# Tuning a nanobody against the methyltransferase UbiE

A tryptophan on a helix of the target marked this binding site, its broad ring lying against the starting nanobody's long CDR3 loop. The target was bacterial UbiE, a C-methyltransferase of ubiquinone and menaquinone biosynthesis. All structures and binding effects described here were computed, not measured.

Target sequence: MNENIFNGIADIYDKYRPSYPSSLFSYLCSDIGINFHTTIADIGSGTGILSKKLLNICNCVYAVEPNDDMRKIAESNLSHKNNFISIRATAESTTLPEHCIDYITAAQSFHWFNRKLFKIECQRILKDKGRVILIWNCRQEDNQIVQAIDSISREFCPDFSGASCGMRGEKNSGDYCDFFIGDYETKSFYNPIIFNKESFLGLHQSASYCPDRRDENYTKYIDSLSIFFDTNCKNGRLRLENNTHCYIGYV

Starting nanobody: EVQVVESGGGLVQPGGSLRLSCAASGFTSDFRISRIAWYRQAPGNQHERVAIILESGRTQYRDSVKGRFTISRDNAKNTGYLQMNSLKSEDTAVYYCATRLVMREPPEIGFTYWGQGTQVTVSS

Each candidate was built on the current lead, the best design up to that point, and compared with it. Numbering is sequential along each chain and follows no antibody scheme.

## 1. Arg100Tyr

Binder Arg100, in CDR3, hydrogen-bonded to the backbone of target Ala207 and Ser208. With Arg100Tyr, predicted binding ended up far worse. No reliable pose emerged, perhaps because tyrosine could not reproduce arginine's flexible reach and hydrogen bonding.

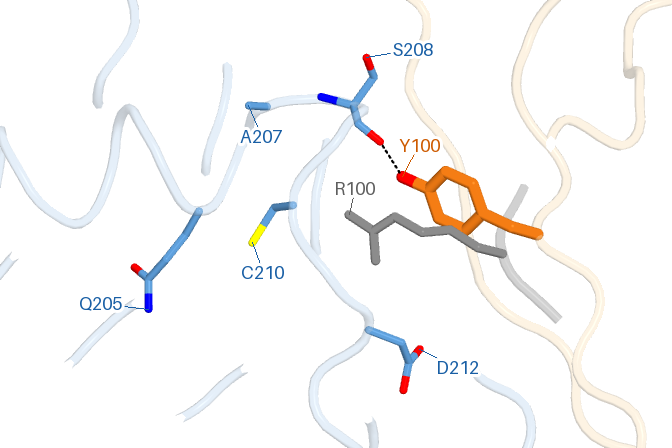
Arg100Tyr near target Ala207 and Ser208, with the old side chain gray, the new one orange and target residues blue. Each close-up shows one of several predicted models, with close polar atoms joined by dashes; the description keeps to bonds found in a majority of the models.

## 2. Arg35Gly and Val102Glu

In CDR1, Arg35 formed salt bridges with target Asp159 and Asp212 and bonded to the Cys210 backbone, while Val102 in CDR3 touched target Ser208. The double mutant was computed to be strongly affinity-reducing and could not be placed with confidence. Removing a positive charge and adding a negative one plausibly suited this acidic patch poorly, though neither mutation was tested alone.

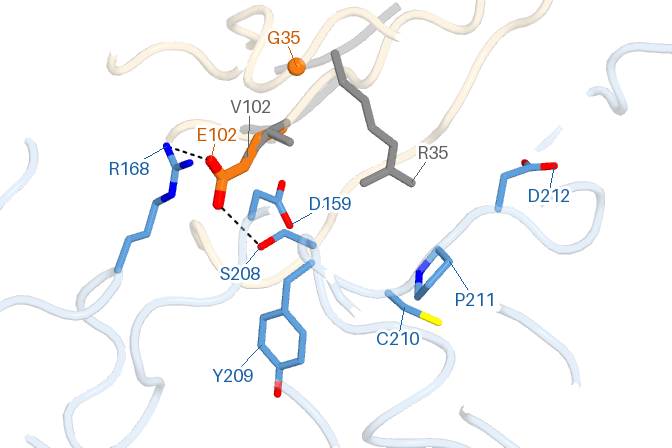
Arg35Gly and Val102Glu with target Asp159, Ser208 and Asp212.

## 3. Arg104Lys

Arg104 in CDR3 used its backbone to hydrogen-bond to target Trp112. Introducing lysine had essentially no predicted effect on binding, and the starting design remained the current lead. The bond persisted, as expected of a main-chain contact.

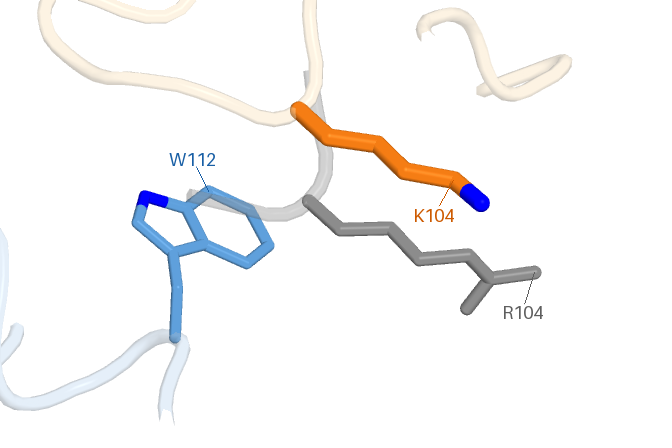
Arg104Lys beside target Trp112.

## 4. Arg100Leu

Leucine replaced the CDR3 arginine that bonded to the target backbone at Ala207 and Ser208. Modelled binding was greatly weakened, and no dependable pose was found. With both aromatic and aliphatic replacements faring badly, this target loop appeared to need arginine's hydrogen-bond donors or its charge.

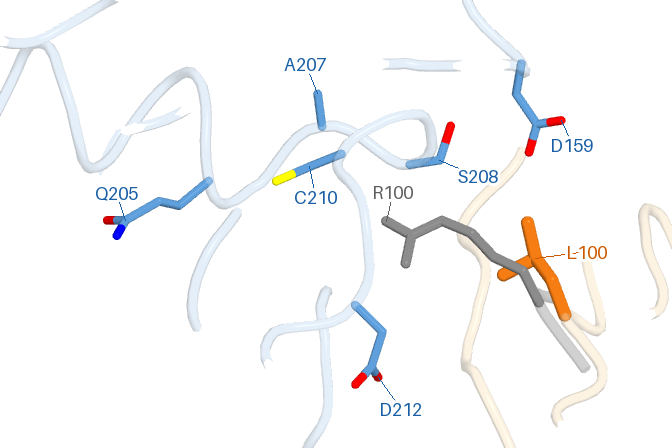
Arg100Leu near target Ala207, Ser208 and Asp212.

## 5. Pro106Asn

Pro106 in CDR3 rested against target Gln108, Ser109, His111 and Trp112. The Pro106Asn variant was predicted to outperform the current lead and took its place.

Asn106 lay against target Tyr13 and Met70 instead. Binder Pro107 shifted from target Tyr13 to Trp112 and gained a backbone hydrogen bond to Ser208, while binder Leu101 met target Ile5. Releasing proline's backbone constraint probably let the loop settle differently.

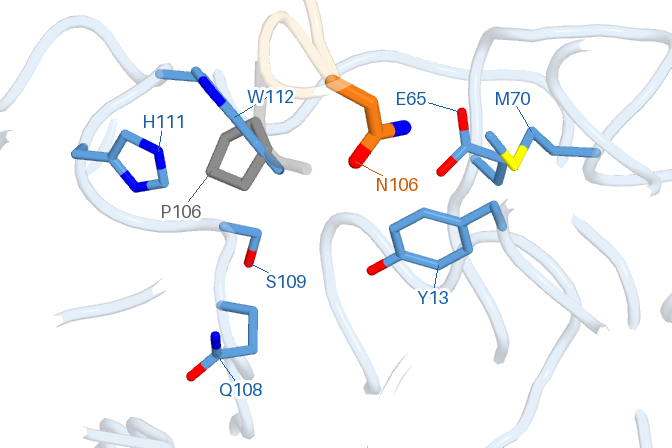
Pro106Asn among target Tyr13, Met70, His111 and Trp112.

## 6. Leu54Ile

Leu54 in CDR2 leaned on target Asp159. With isoleucine there, the binder ended up far worse in predicted binding, with no trustworthy pose. Branching closer to the backbone may have disturbed CDR2, but the contacts did not explain so large a loss.

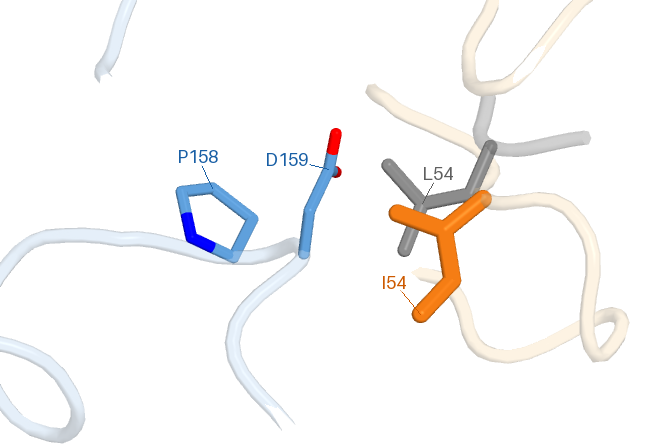
Leu54Ile beside target Pro158 and Asp159.

## 7. Phe111Ile

In the current lead, Phe111 of CDR3 contacted target Glu3, Gly8, Ile9 and Ile12. The prediction classed Phe111Ile as affinity-enhancing, and it was carried forward.

Ile111 touched only target Gly8 and Ile9, and binder Glu105 lost contact with target Pro66. A compact side chain may have fitted the target's N-terminal helical region more comfortably than a ring, despite touching less of it.

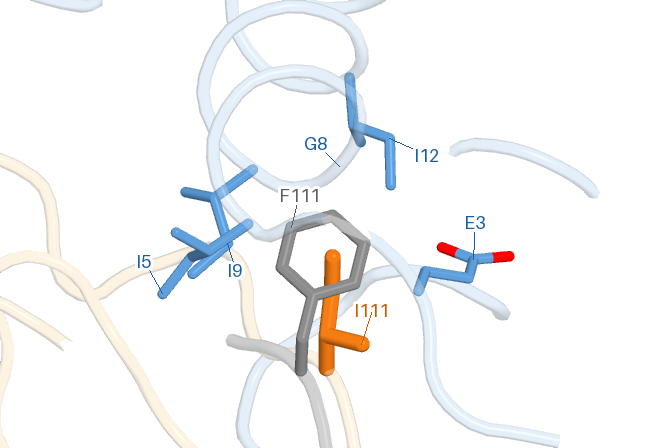
Phe111Ile with target Glu3, Gly8, Ile9 and Ile12.

## 8. Ile109Phe

Ile109 in CDR3 sat among target Ile12, Tyr13 and Ser206. When introduced into this binder, Ile109Phe improved computed binding and was kept.

The ring retained those neighbours and reached target Tyr16 and Leu203, suggesting that it filled a largely hydrophobic pocket more completely. Elsewhere, binder Met103 and Asn106 gained contacts with target Tyr13, although losses included a salt bridge from binder Arg100 to target Asp212.

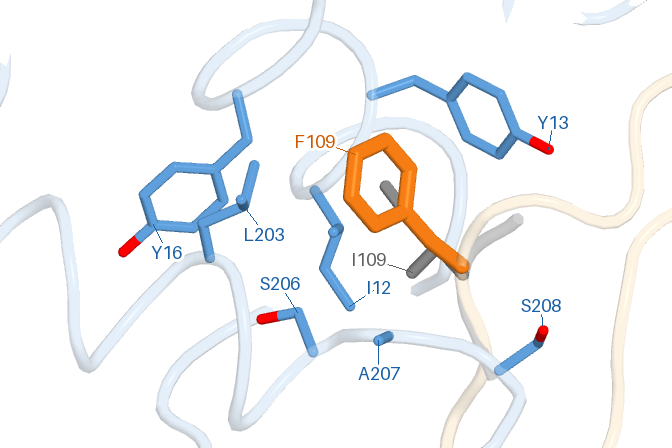
Ile109Phe among target Ile12, Tyr13, Tyr16, Leu203 and Ser206.

## 9. Glu105Met and Ile111Tyr

Within CDR3, Glu105 touched target Trp112, and Ile111 now contacted target Gly8, Ile9 and Ile12. When both mutations entered the current lead, predicted binding was weakened.

Met105 engaged target Trp112 and Phe113, but Tyr111 lost target Gly8, and binder Asn106 and Glu108 lost hydrogen bonds to the target. Restoring a ring at position 111 was a plausible cause, given candidate 7, although the two effects were not separated.

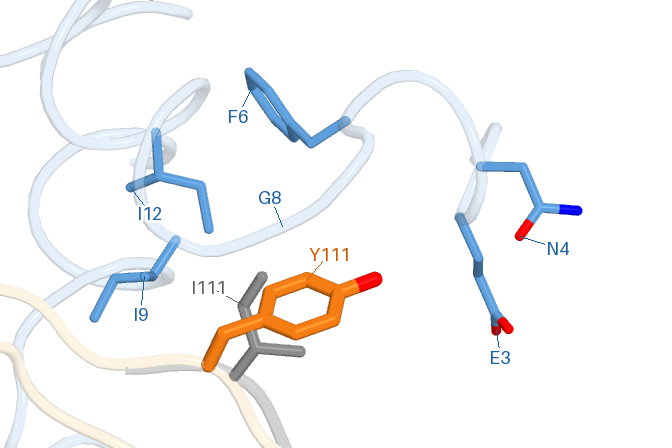
Ile111Tyr near target Gly8, Ile9 and Ile12.

## 10. Phe31Met

Phe31 in CDR1 lay against target Ile9. The Phe31Met variant was predicted to perform on par with the current lead and was not adopted. Methionine kept the contact, suggesting that either hydrophobic side chain could serve. New contacts elsewhere with the target's N-terminus brought no evident benefit.

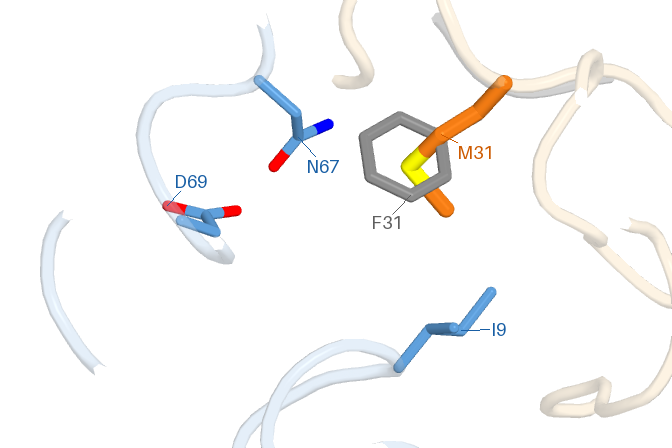
Phe31Met with target Ile9, Asn67 and Asp69.

## 11. Tyr113Arg

Tyr113, at the end of CDR3, had no consistent partner on the target. With Tyr113Arg, the binder was expected to bind about as well as before, so the current lead stood. Arginine only grazed target Asn7, consistent with a peripheral position.

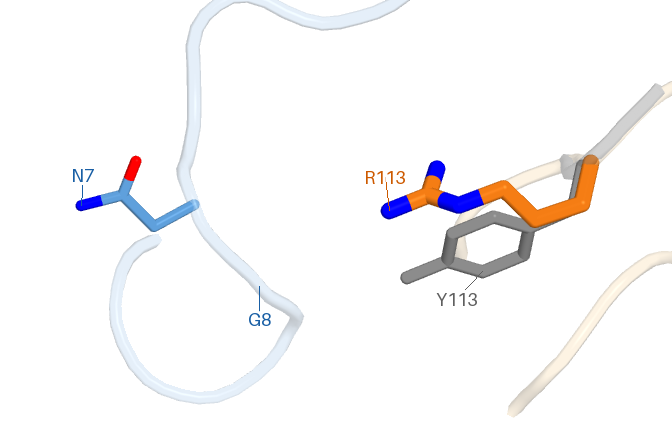
Tyr113Arg near target Asn7 and Gly8.

## 12. Phe31Tyr and Asn106Tyr

Binder Phe31 touched target Ile9, while binder Asn106 packed against and hydrogen-bonded to target Tyr13 and Trp112. This double mutant was computed to be affinity-enhancing and became the current lead.

Tyr31 kept its contact and added a hydrogen bond to target Asp69. Tyr106 gave up the asparagine's bonds, settled against target Tyr13, Gly46, Glu65 and Met70, and hydrogen-bonded to Glu65. Each tyrosine apparently combined ring packing with a hydroxyl suited to a nearby carboxylate, but neither could be credited alone.

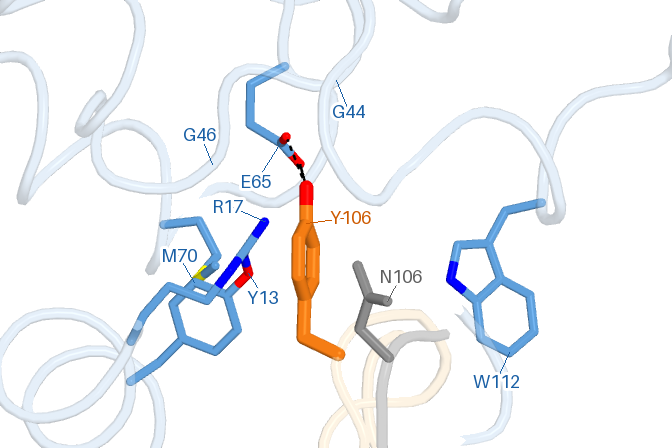
Asn106Tyr among target Tyr13, Gly46, Glu65 and Met70.

## 13. Arg58Phe

Arg58 in CDR2 hydrogen-bonded to the backbone of target Pro158. Introducing phenylalanine had no appreciable effect on modelled binding, and arginine was retained. Phe58 found no stable partner, and binder Ile52 also lost touch with target Pro158, so these contacts probably contributed little.

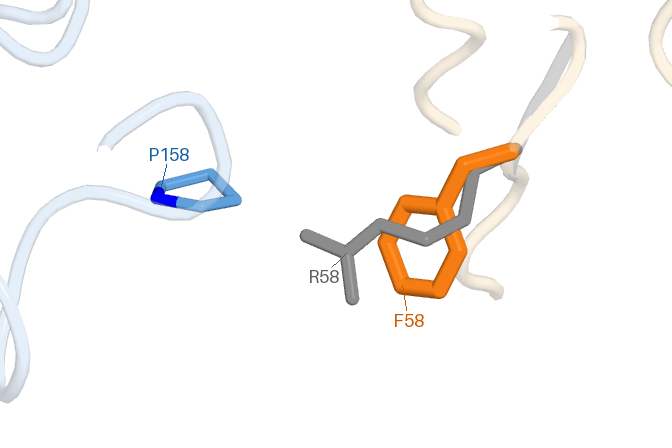
Arg58Phe beside target Pro158.

## 14. Leu101Ile

Leu101 in CDR3 only brushed target Ile9. Leu101Ile left predicted binding essentially unchanged and was set aside. Isoleucine made the same marginal contact, which likely explained the tolerance, although binder Tyr106 lost contact with target Gly46.

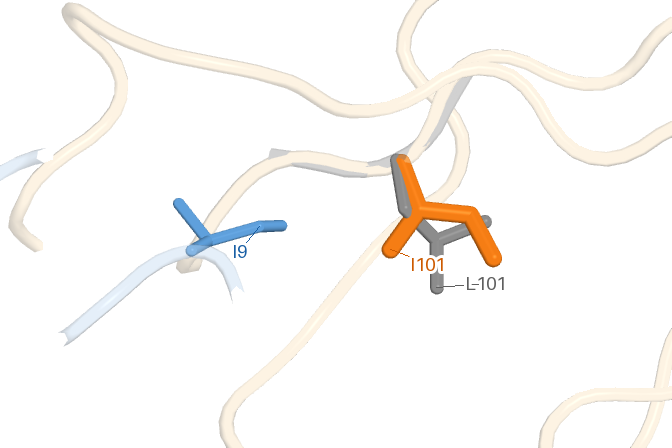
Leu101Ile near target Ile9.

## 15. Glu105Val

Binder Glu105 rested on target Trp112 and made a backbone hydrogen bond to it. The Glu105Val variant performed on par with the current lead in the predictions and was not kept. Valine preserved the packing without the bond, suggesting that neither that bond nor the charge was essential.

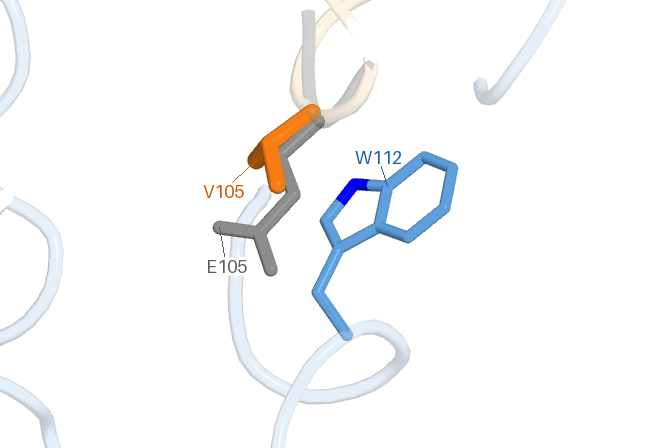
Glu105Val beside target Trp112.

## 16. Glu108Gln

Glu108 in CDR3 shared a backbone-to-backbone hydrogen bond with target Ser208. With Glu108Gln, computed binding ended up about the same, and glutamate stayed. Glutamine kept the bond and also touched target Arg17, so the main chain seemed to matter more than the charge.

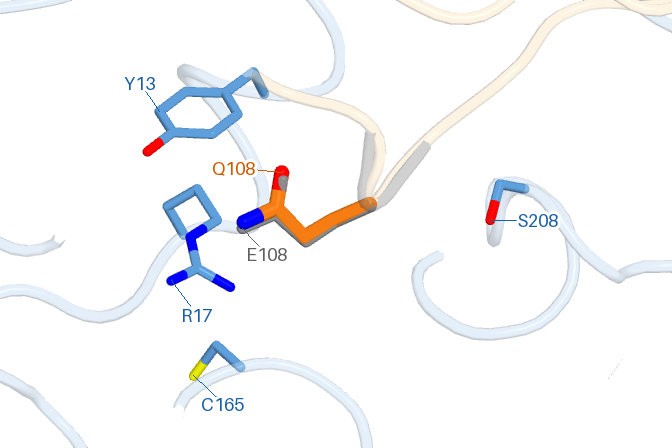
Glu108Gln with target Tyr13, Arg17 and Ser208.

## 17. Ile111Thr

Binder Ile111 lay against target Gly8, Ile9 and Ile12. The Ile111Thr mutant was predicted to be affinity-neutral and did not displace the current lead. Threonine touched only target Ile9. Like isoleucine, it is compact and β-branched, and that shape may have mattered more than extensive packing.

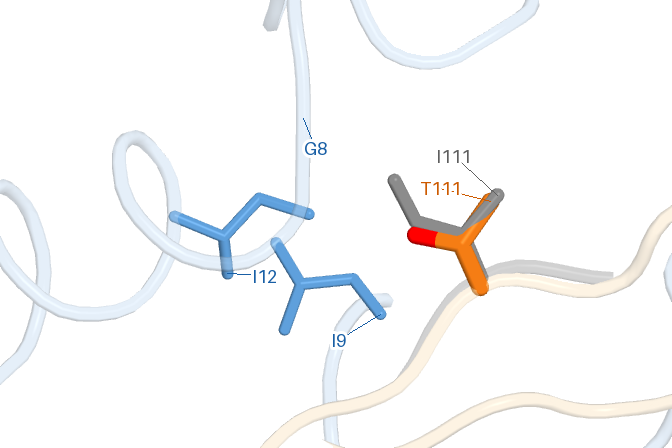
Ile111Thr near target Gly8, Ile9 and Ile12.

## The final design and what the target wants

Candidate 12 was the best design overall, differing from the start by Phe31Tyr, Pro106Tyr (by way of asparagine), Ile109Phe and Phe111Ile. It was predicted to bind far better than the starting nanobody, with a confidently modelled interface.

Final sequence: EVQVVESGGGLVQPGGSLRLSCAASGFTSDYRISRIAWYRQAPGNQHERVAIILESGRTQYRDSVKGRFTISRDNAKNTGYLQMNSLKSEDTAVYYCATRLVMREYPEFGITYWGQGTQVTVSS

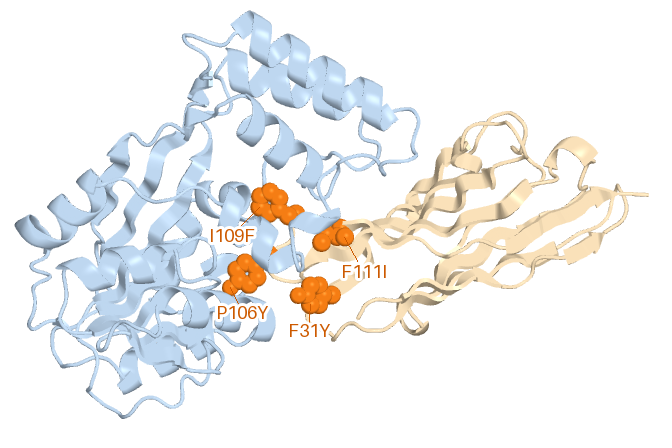
The final complex, with the target pale blue, the binder pale orange and side chains that differ from the start as orange spheres.

The predictions favored a polar grip on the target's loop from Ala207 to Asp215. Binder Arg100 bonded to its backbone, binder Arg35 and Arg49 formed salt bridges with its aspartates, and binder Tyr39 and Thr112 added hydrogen bonds. Of these, only Arg100 was tested alone.

Along the target's N-terminal helical region, they favored matched sizes: phenylalanine at binder position 109, against target Ile12, Tyr13 and Tyr16, but compact isoleucine or threonine at binder position 111. Tyrosines at binder positions 31 and 106 were favored as a pair, reaching target Asp69 and Glu65. Binder positions 58, 101, 104, 105, 108 and 113 each tolerated a substitution without predicted gain.

In the binder, the predictions argued against replacing Arg100, combining Arg35Gly with Val102Glu, keeping proline at 106 or placing an aromatic ring at 111. They also favored leaving Leu54 alone, since even its isomer isoleucine was poorly tolerated.